The surface covered by this binder was a patchwork of helices and loops, bringing residues near the target's N-terminus together with a stretch much further along the chain. The target was the ISPpu9 transposase, or possibly one domain of it, and the binder was a minibinder of 74 residues.

The target sequence was: MAEAKSKLKIINPDAAGIDIGSTVHYVCVPEGRDKQHIQKFGCFTVDLHNLAKWLKKCQVRTVAMESTGVYWIPLFQILESYKFEVKLVNARHVKNVPGRKSDVQDCQWLQQLHSYGLLQGSFRPENLFKISER

The starting binder was: QPKLVTRKEFRKELRKFRKLVRENPEMGYEPRYENVSVLFEEIESPYYLQGLFNTMKGLLAKYKAEAAAAKAAQ

Co-folded model of the target and the binder:
Amino acid sequence: MAEAKSKLKIINPDAAGIDIGSTVHYVCVPEGRDKQHIQKFGCFTVDLHNLAKWLKKCQVRTVAMESTGVYWIPLFQILESYKFEVKLVNARHVKNVPGRKSDVQDCQWLQQLHSYGLLQGSFRPENLFKISER
Amino acid sequence: QPKLVTRKEFRKELRKFRKLVRENPEMGYEPRYENVSVLFEEIESPYYLQGLFNTMKGLLAKYKAEAAAAKAAQ
Repeated sequence: MAEAKSKLKIINPDAAGIDIGSTVHYVCVPEGRDKQHIQKFGCFTVDLHNLAKWLKKCQVRTVAMESTGVYWIPLFQILESYKFEVKLVNARHVKNVPGRKSDVQDCQWLQQLHSYGLLQGSFRPENLFKISER
Repeated sequence: QPKLVTRKEFRKELRKFRKLVRENPEMGYEPRYENVSVLFEEIESPYYLQGLFNTMKGLLAKYKAEAAAAKAAQ
């Protein structure tokens, strides 16, 4: 992994990855943007605003997150209001080894894929519009 | 029953990606191909490998459409 990182090309340098949970979200920003580049936030509205403010502090411009279930929707709406570009990804594109799953590893994986320009998700709100119609 | 991609299948799809890059050098696809190629060699987990594969297929489909549109505009 260390050798692989030296060969990888950064396409989106200001990219974050978010692992969506029912009670907490894990967020990974690029290393060096904060002393703790991986943090967790609660799911109450105040926590989601703190999450968005932390991303701004870390100079994040673009976010990748899973769109499985419904727990992502409040965060997506708040991130939109802060003018982040949000890339929604299919959960089947982010799979972990059974029995060794870690929310930290999942948000790191999304951040890595996004930073390396490998995620194909919606850059346009077209998919959001259809999702938000209920 | 689990449909996990084999490394042989992955390499086949990588060759398609490499061909697309070589045929469309002006489109800027090469760094993404290189990144997928590097990650393919480093990933041990078949589940992460499947995730990378699915991501690559989606990206390749998008790039083929973009490249075809660019040729039609010539």

All structures and mutational effects described here came from computation, and none was measured in an experiment.

At the start, the binder's second helix lay against target L8, K9 and L118, while its third ran past target W109, H93 and Q120. Every mutation was in the binder, and each mutant was compared with the parent sequence, meaning the best design up to that point.

The first mutant combined E42Q and Y48D, and it underperformed badly in silico. Binder E42, in helix 2, had touched target A4, and Y48, in helix 3, had rested on target W109. The mutant could not be placed reliably. Trading an aromatic ring for a short, charged group was a plausible cause, though the two mutations were not separated.

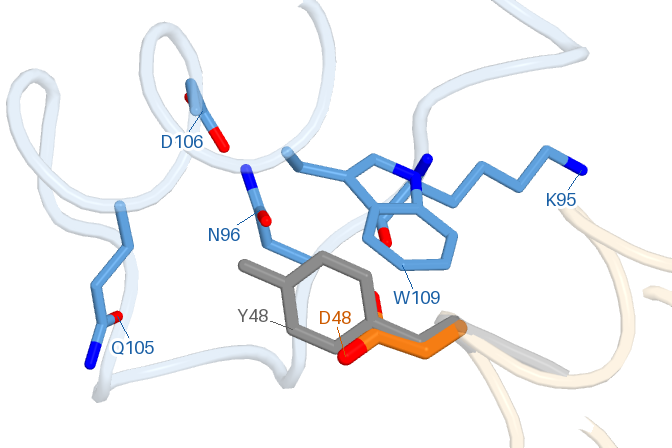
Y48D is overlaid on the parent pose near target Q105, D106 and W109, with the old side chain gray, the new one orange and target residues blue. Dashes in these pictures mark polar contacts in a single prediction; the discussion ignores those that don't recur across predictions.

R32Q, in helix 2, left predicted binding about the same. The arginine had hydrogen-bonded to the backbone of target G117, whereas glutamine lay against target I11 and L118. A new hydrogen bond from binder T55 to the backbone of target H93 may have compensated.

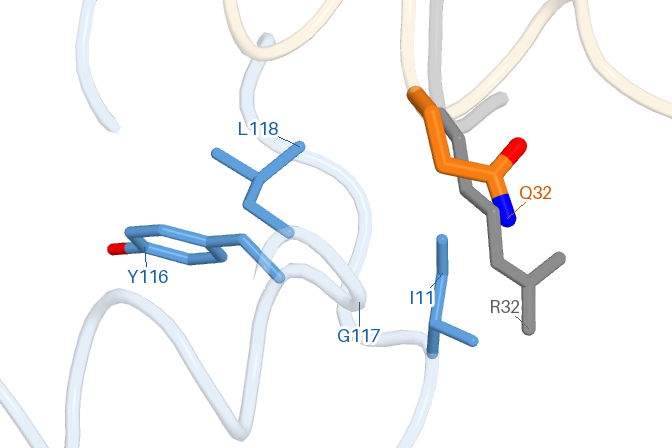
R32Q is shown beside target I11, G117 and L118.

E34N with L39F was far inferior by the score. Binder position 34 lost its glancing contact with target K9, while phenylalanine at 39 reached beyond target L8 to W109, Y116 and L118. The binder shifted, however, and its R32 and V36 came away from target L118, so extra contacts at one position did not add up to a better interface.

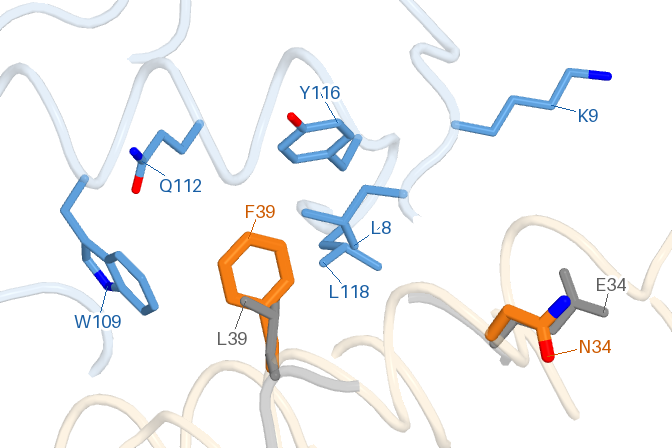
L39F and E34N appear with target L8, K9, W109, Y116 and L118.

E34F alone was predicted to weaken binding greatly, and left no dependable pose. This helix 2 glutamate had only grazed target K9, so direct contacts did not explain the loss. Its negative charge may have suited the nearby lysine.

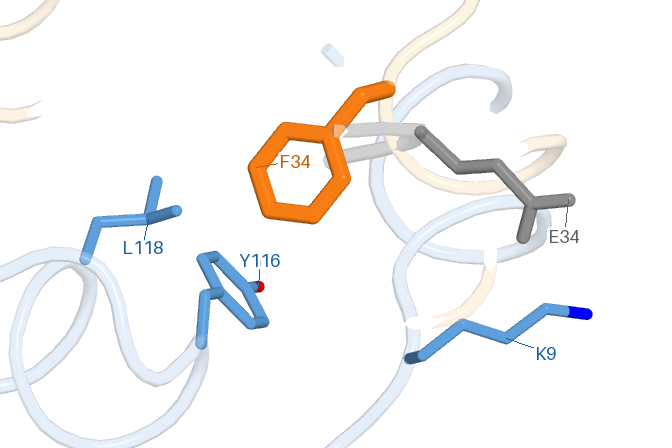
E34F is overlaid on the parent pose near target K9, Y116 and L118.

L52F, in helix 3, underperformed in silico. Leucine had brushed target W109, L113 and L118, and phenylalanine pressed more firmly on the latter two. But binder I43 and Y48 lost target W109, and binder K62 came near the like charge of target K87. The bulkier ring probably disturbed the surrounding fit.

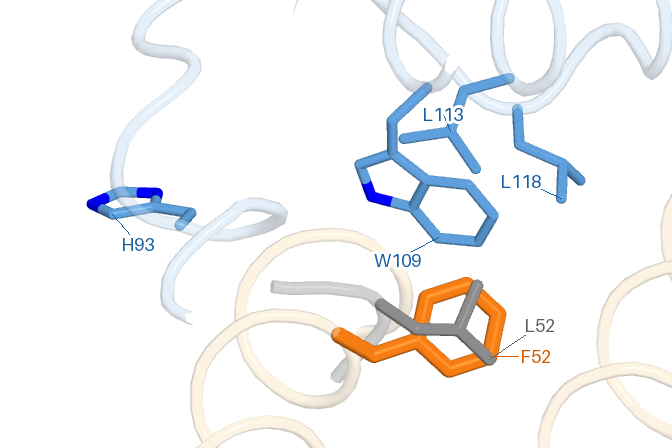
L52F is shown among target H93, W109, L113 and L118.

Pairing V38I with L52A gave a far inferior mutant by the score. Binder V38 had sat against target K7 and L8, but now no convincing complex emerged. Alanine at 52 may have left a gap beside the target's hydrophobic residues, although neither mutation was tested alone.

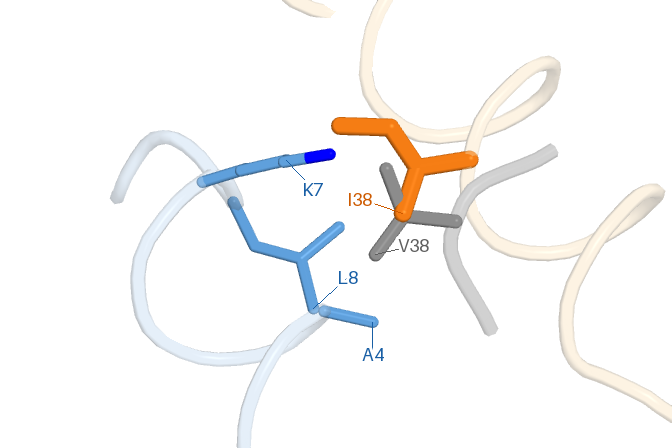
V38I is drawn with target A4, K7 and L8.

K62R made no real difference in silico. At this helix 3 position both long, positive side chains lay against target Q120, consistent with a conservative exchange.

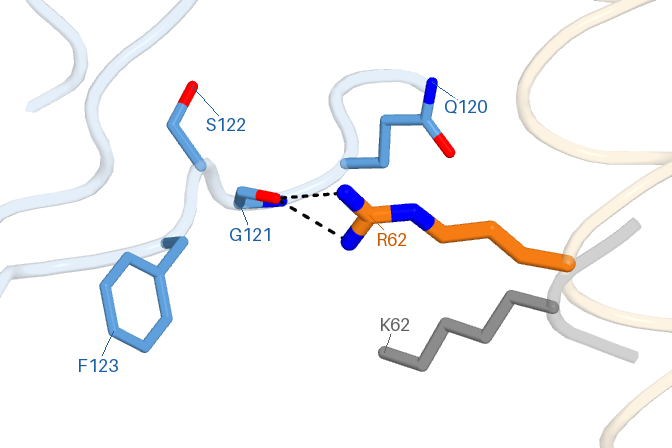
K62R appears near target Q120, G121, S122 and F123.

Y47A, also in helix 3, was level with the parent sequence by the score. Tyrosine had covered target V97 and P98, while alanine scarcely reached that loop. Binder T55 again gained a hydrogen bond to the backbone of target H93, perhaps offsetting the loss.

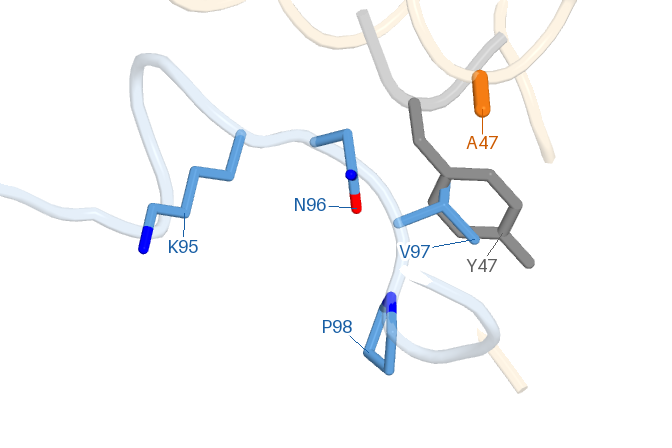
Y47A is shown beside target K95, N96, V97 and P98.

Together, N35L and Y48L were predicted to weaken binding sharply. Binder N35, in helix 2, had hydrogen-bonded to the backbone of target K9 and Y116, which a leucine side chain cannot do. The ring facing target W109 was gone too, and either loss could have explained why the mutant found no reliable pose.

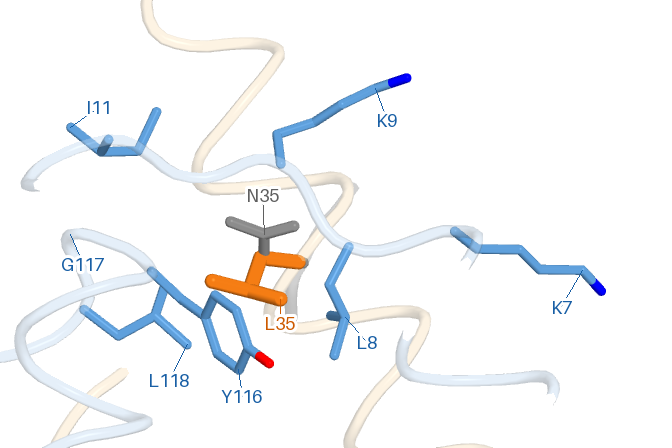
N35L is overlaid on the parent pose among target L8, K9, Y116 and L118.

The G51D and L52K mutant underperformed severely in silico, and its placement was uncertain. Binder G51 had just reached target H93, and L52 had faced target W109, L113 and L118. Charged groups are costly to strip of water, which probably made them a poor match for this largely nonpolar patch.

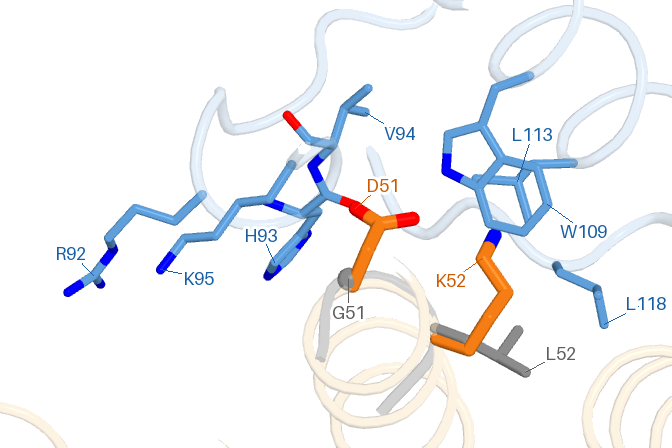
G51D and L52K are overlaid on the parent pose near target H93, W109, L113 and L118.

With V38R and N54L, predicted binding hardly moved. Arginine kept the contact with target L8 and exchanged K7 for S6, while leucine, in helix 3, leaned on target H93 as asparagine had.

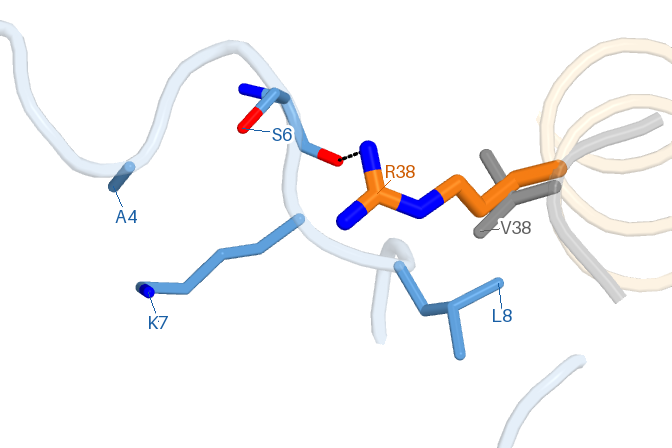
V38R is drawn with target A4, S6, K7 and L8.

N54D was inferior by the score. Aspartate retained only a faint contact with target H93. Since leucine had been tolerated here in the preceding pair, the negative charge seemed a likelier problem than the missing amide.

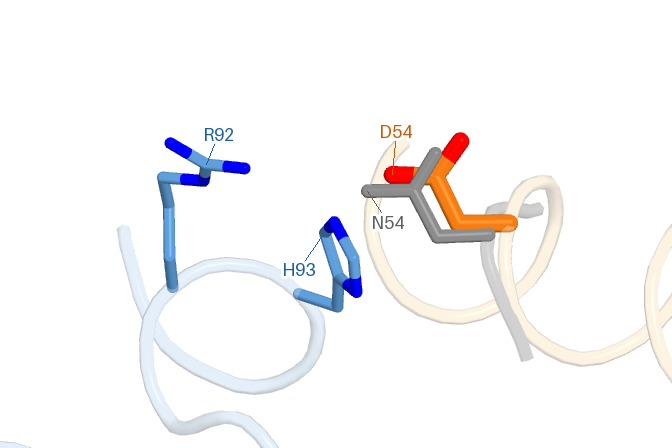
N54D appears beside target R92 and H93.

V38I combined with T55I was predicted to strengthen binding. Binder I38 added target A4 to K7 and L8, and I55, in helix 3, added target L113 to L118, although binder I43 slipped away from target W109. Replacing threonine's hydroxyl with hydrocarbon plausibly suited the two leucines, but the credit belonged to the pair. This mutant replaced the starting design as the parent sequence.

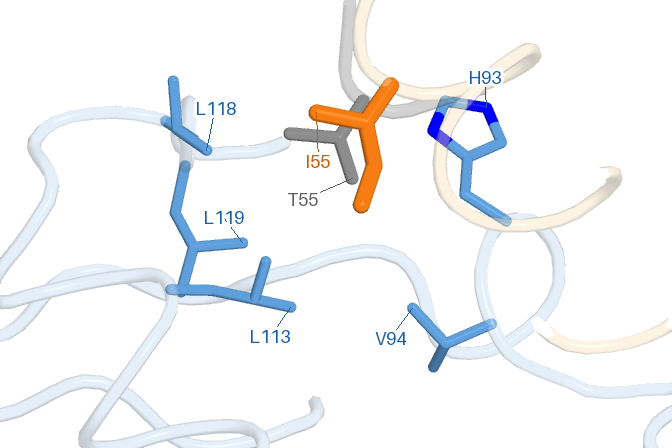
T55I is shown among target H93, V94, L113 and L118.

On that background, I43V outperformed the parent sequence in silico. In the loop between binder helices 2 and 3, isoleucine had only skimmed target W109, whereas valine settled against it. Binder Y48 gained contact with target Q105 and a hydrogen bond to D106, while binder P31 lost target I11. The smaller side chain may have let this region seat more closely, and I43V was carried forward.

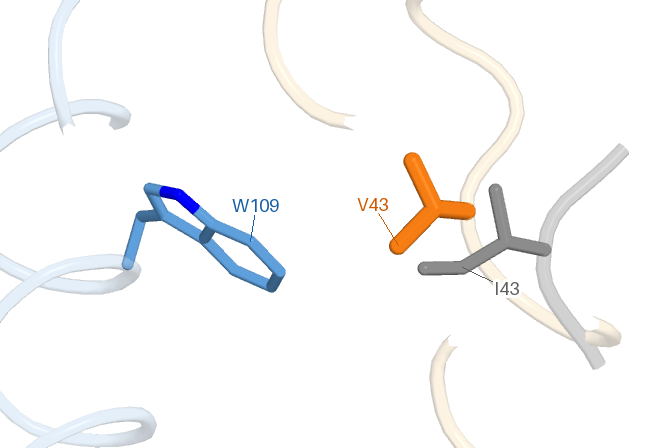
I43V is drawn next to target W109.

E34L with L52N proved far inferior by the score. Both original residues had touched the target only lightly, yet no trustworthy pose remained. Losing the charge near target K9, or putting a polar amide beside target L113 and L118, could each have contributed.

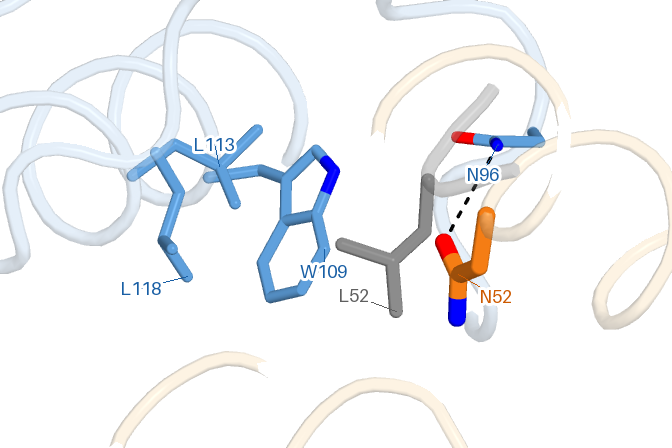
L52N appears with target N96, W109, L113 and L118.

For N35Y with G58Q, the prediction was much weaker binding. Tyrosine hydrogen-bonded to the backbone of target K9 and I10 instead of K9 and Y116. In helix 3, glutamine bonded to target H93, where glycine had merely grazed target Q120. Meanwhile binder P31 lost target K9, and binder I38 lost target K7 and L8, suggesting that the large ring displaced helix 2.

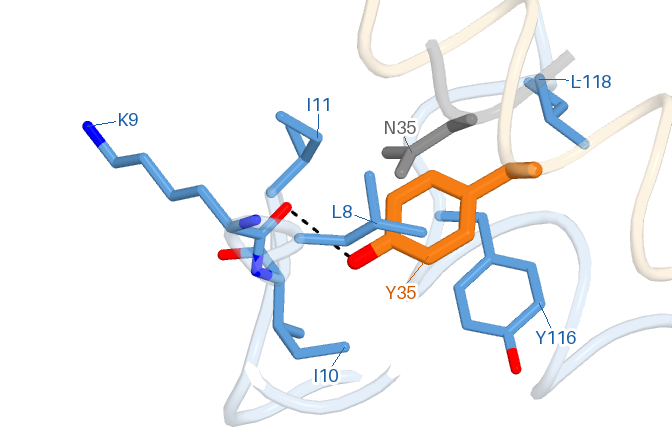
N35Y is shown among target L8, K9, I10 and Y116.

Y47I underperformed by a wide margin in silico. Tyrosine had spanned target N96, V97 and P98, but isoleucine held only V97, and binder Y48 lost target Q105. Alanine had been tolerated in the starting design, so either the branched shape fitted poorly or the ring mattered more in this parent sequence.

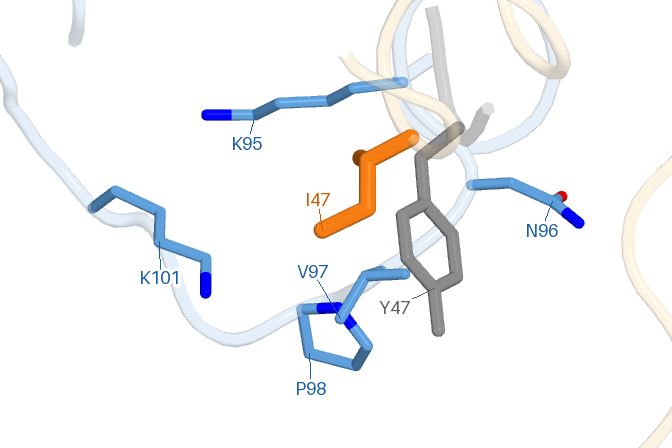
Y47I is drawn beside target N96, V97 and P98.

The best design overall carried V38I, I43V and T55I, and was predicted to bind far more strongly than the start, with a confidently modelled interface.

Its sequence was: QPKLVTRKEFRKELRKFRKLVRENPEMGYEPRYENVSILFEEVESPYYLQGLFNIMKGLLAKYKAEAAAAKAAQ

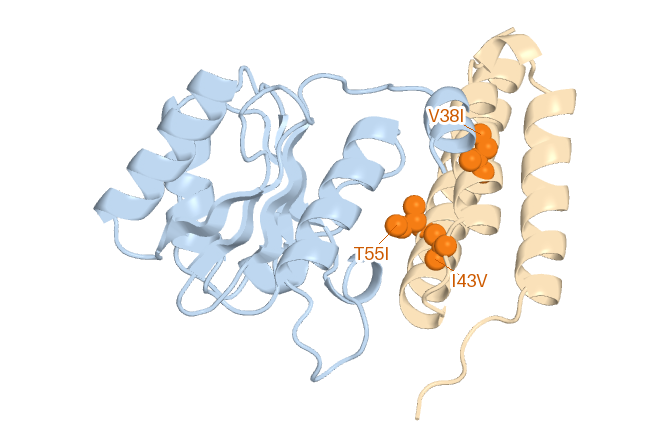
The final complex shows the target in pale blue and the binder in pale orange, with the side chains changed by V38I, I43V and T55I as orange spheres.

Taken together, the predictions favored a binder that met the target's nonpolar residues with moderately sized aliphatic side chains: I38 and L39 on target L8, V43 on target W109, and I55 on target L113 and L118, with L52 alongside. Around these they favored a compact hydrogen-bonding residue, N35, against the target backbone, and tyrosines at binder positions 47 and 48, the first along the target's N96 to P98 loop and the second reaching target W109 and D106. The evidence for N35, L39 and Y48 came only from paired mutations, as did that for I38 and I55.

The predictions also favored keeping binder E34 despite its slight contact, while positions 32 and 62 allowed some latitude. The changes to avoid in the binder appeared to be large rings at 35, 39 or 52, a small or polar residue at 52, isoleucine at 47, and new charges at 48, 51, 52 or 54, along the face of helix 3 that met the target.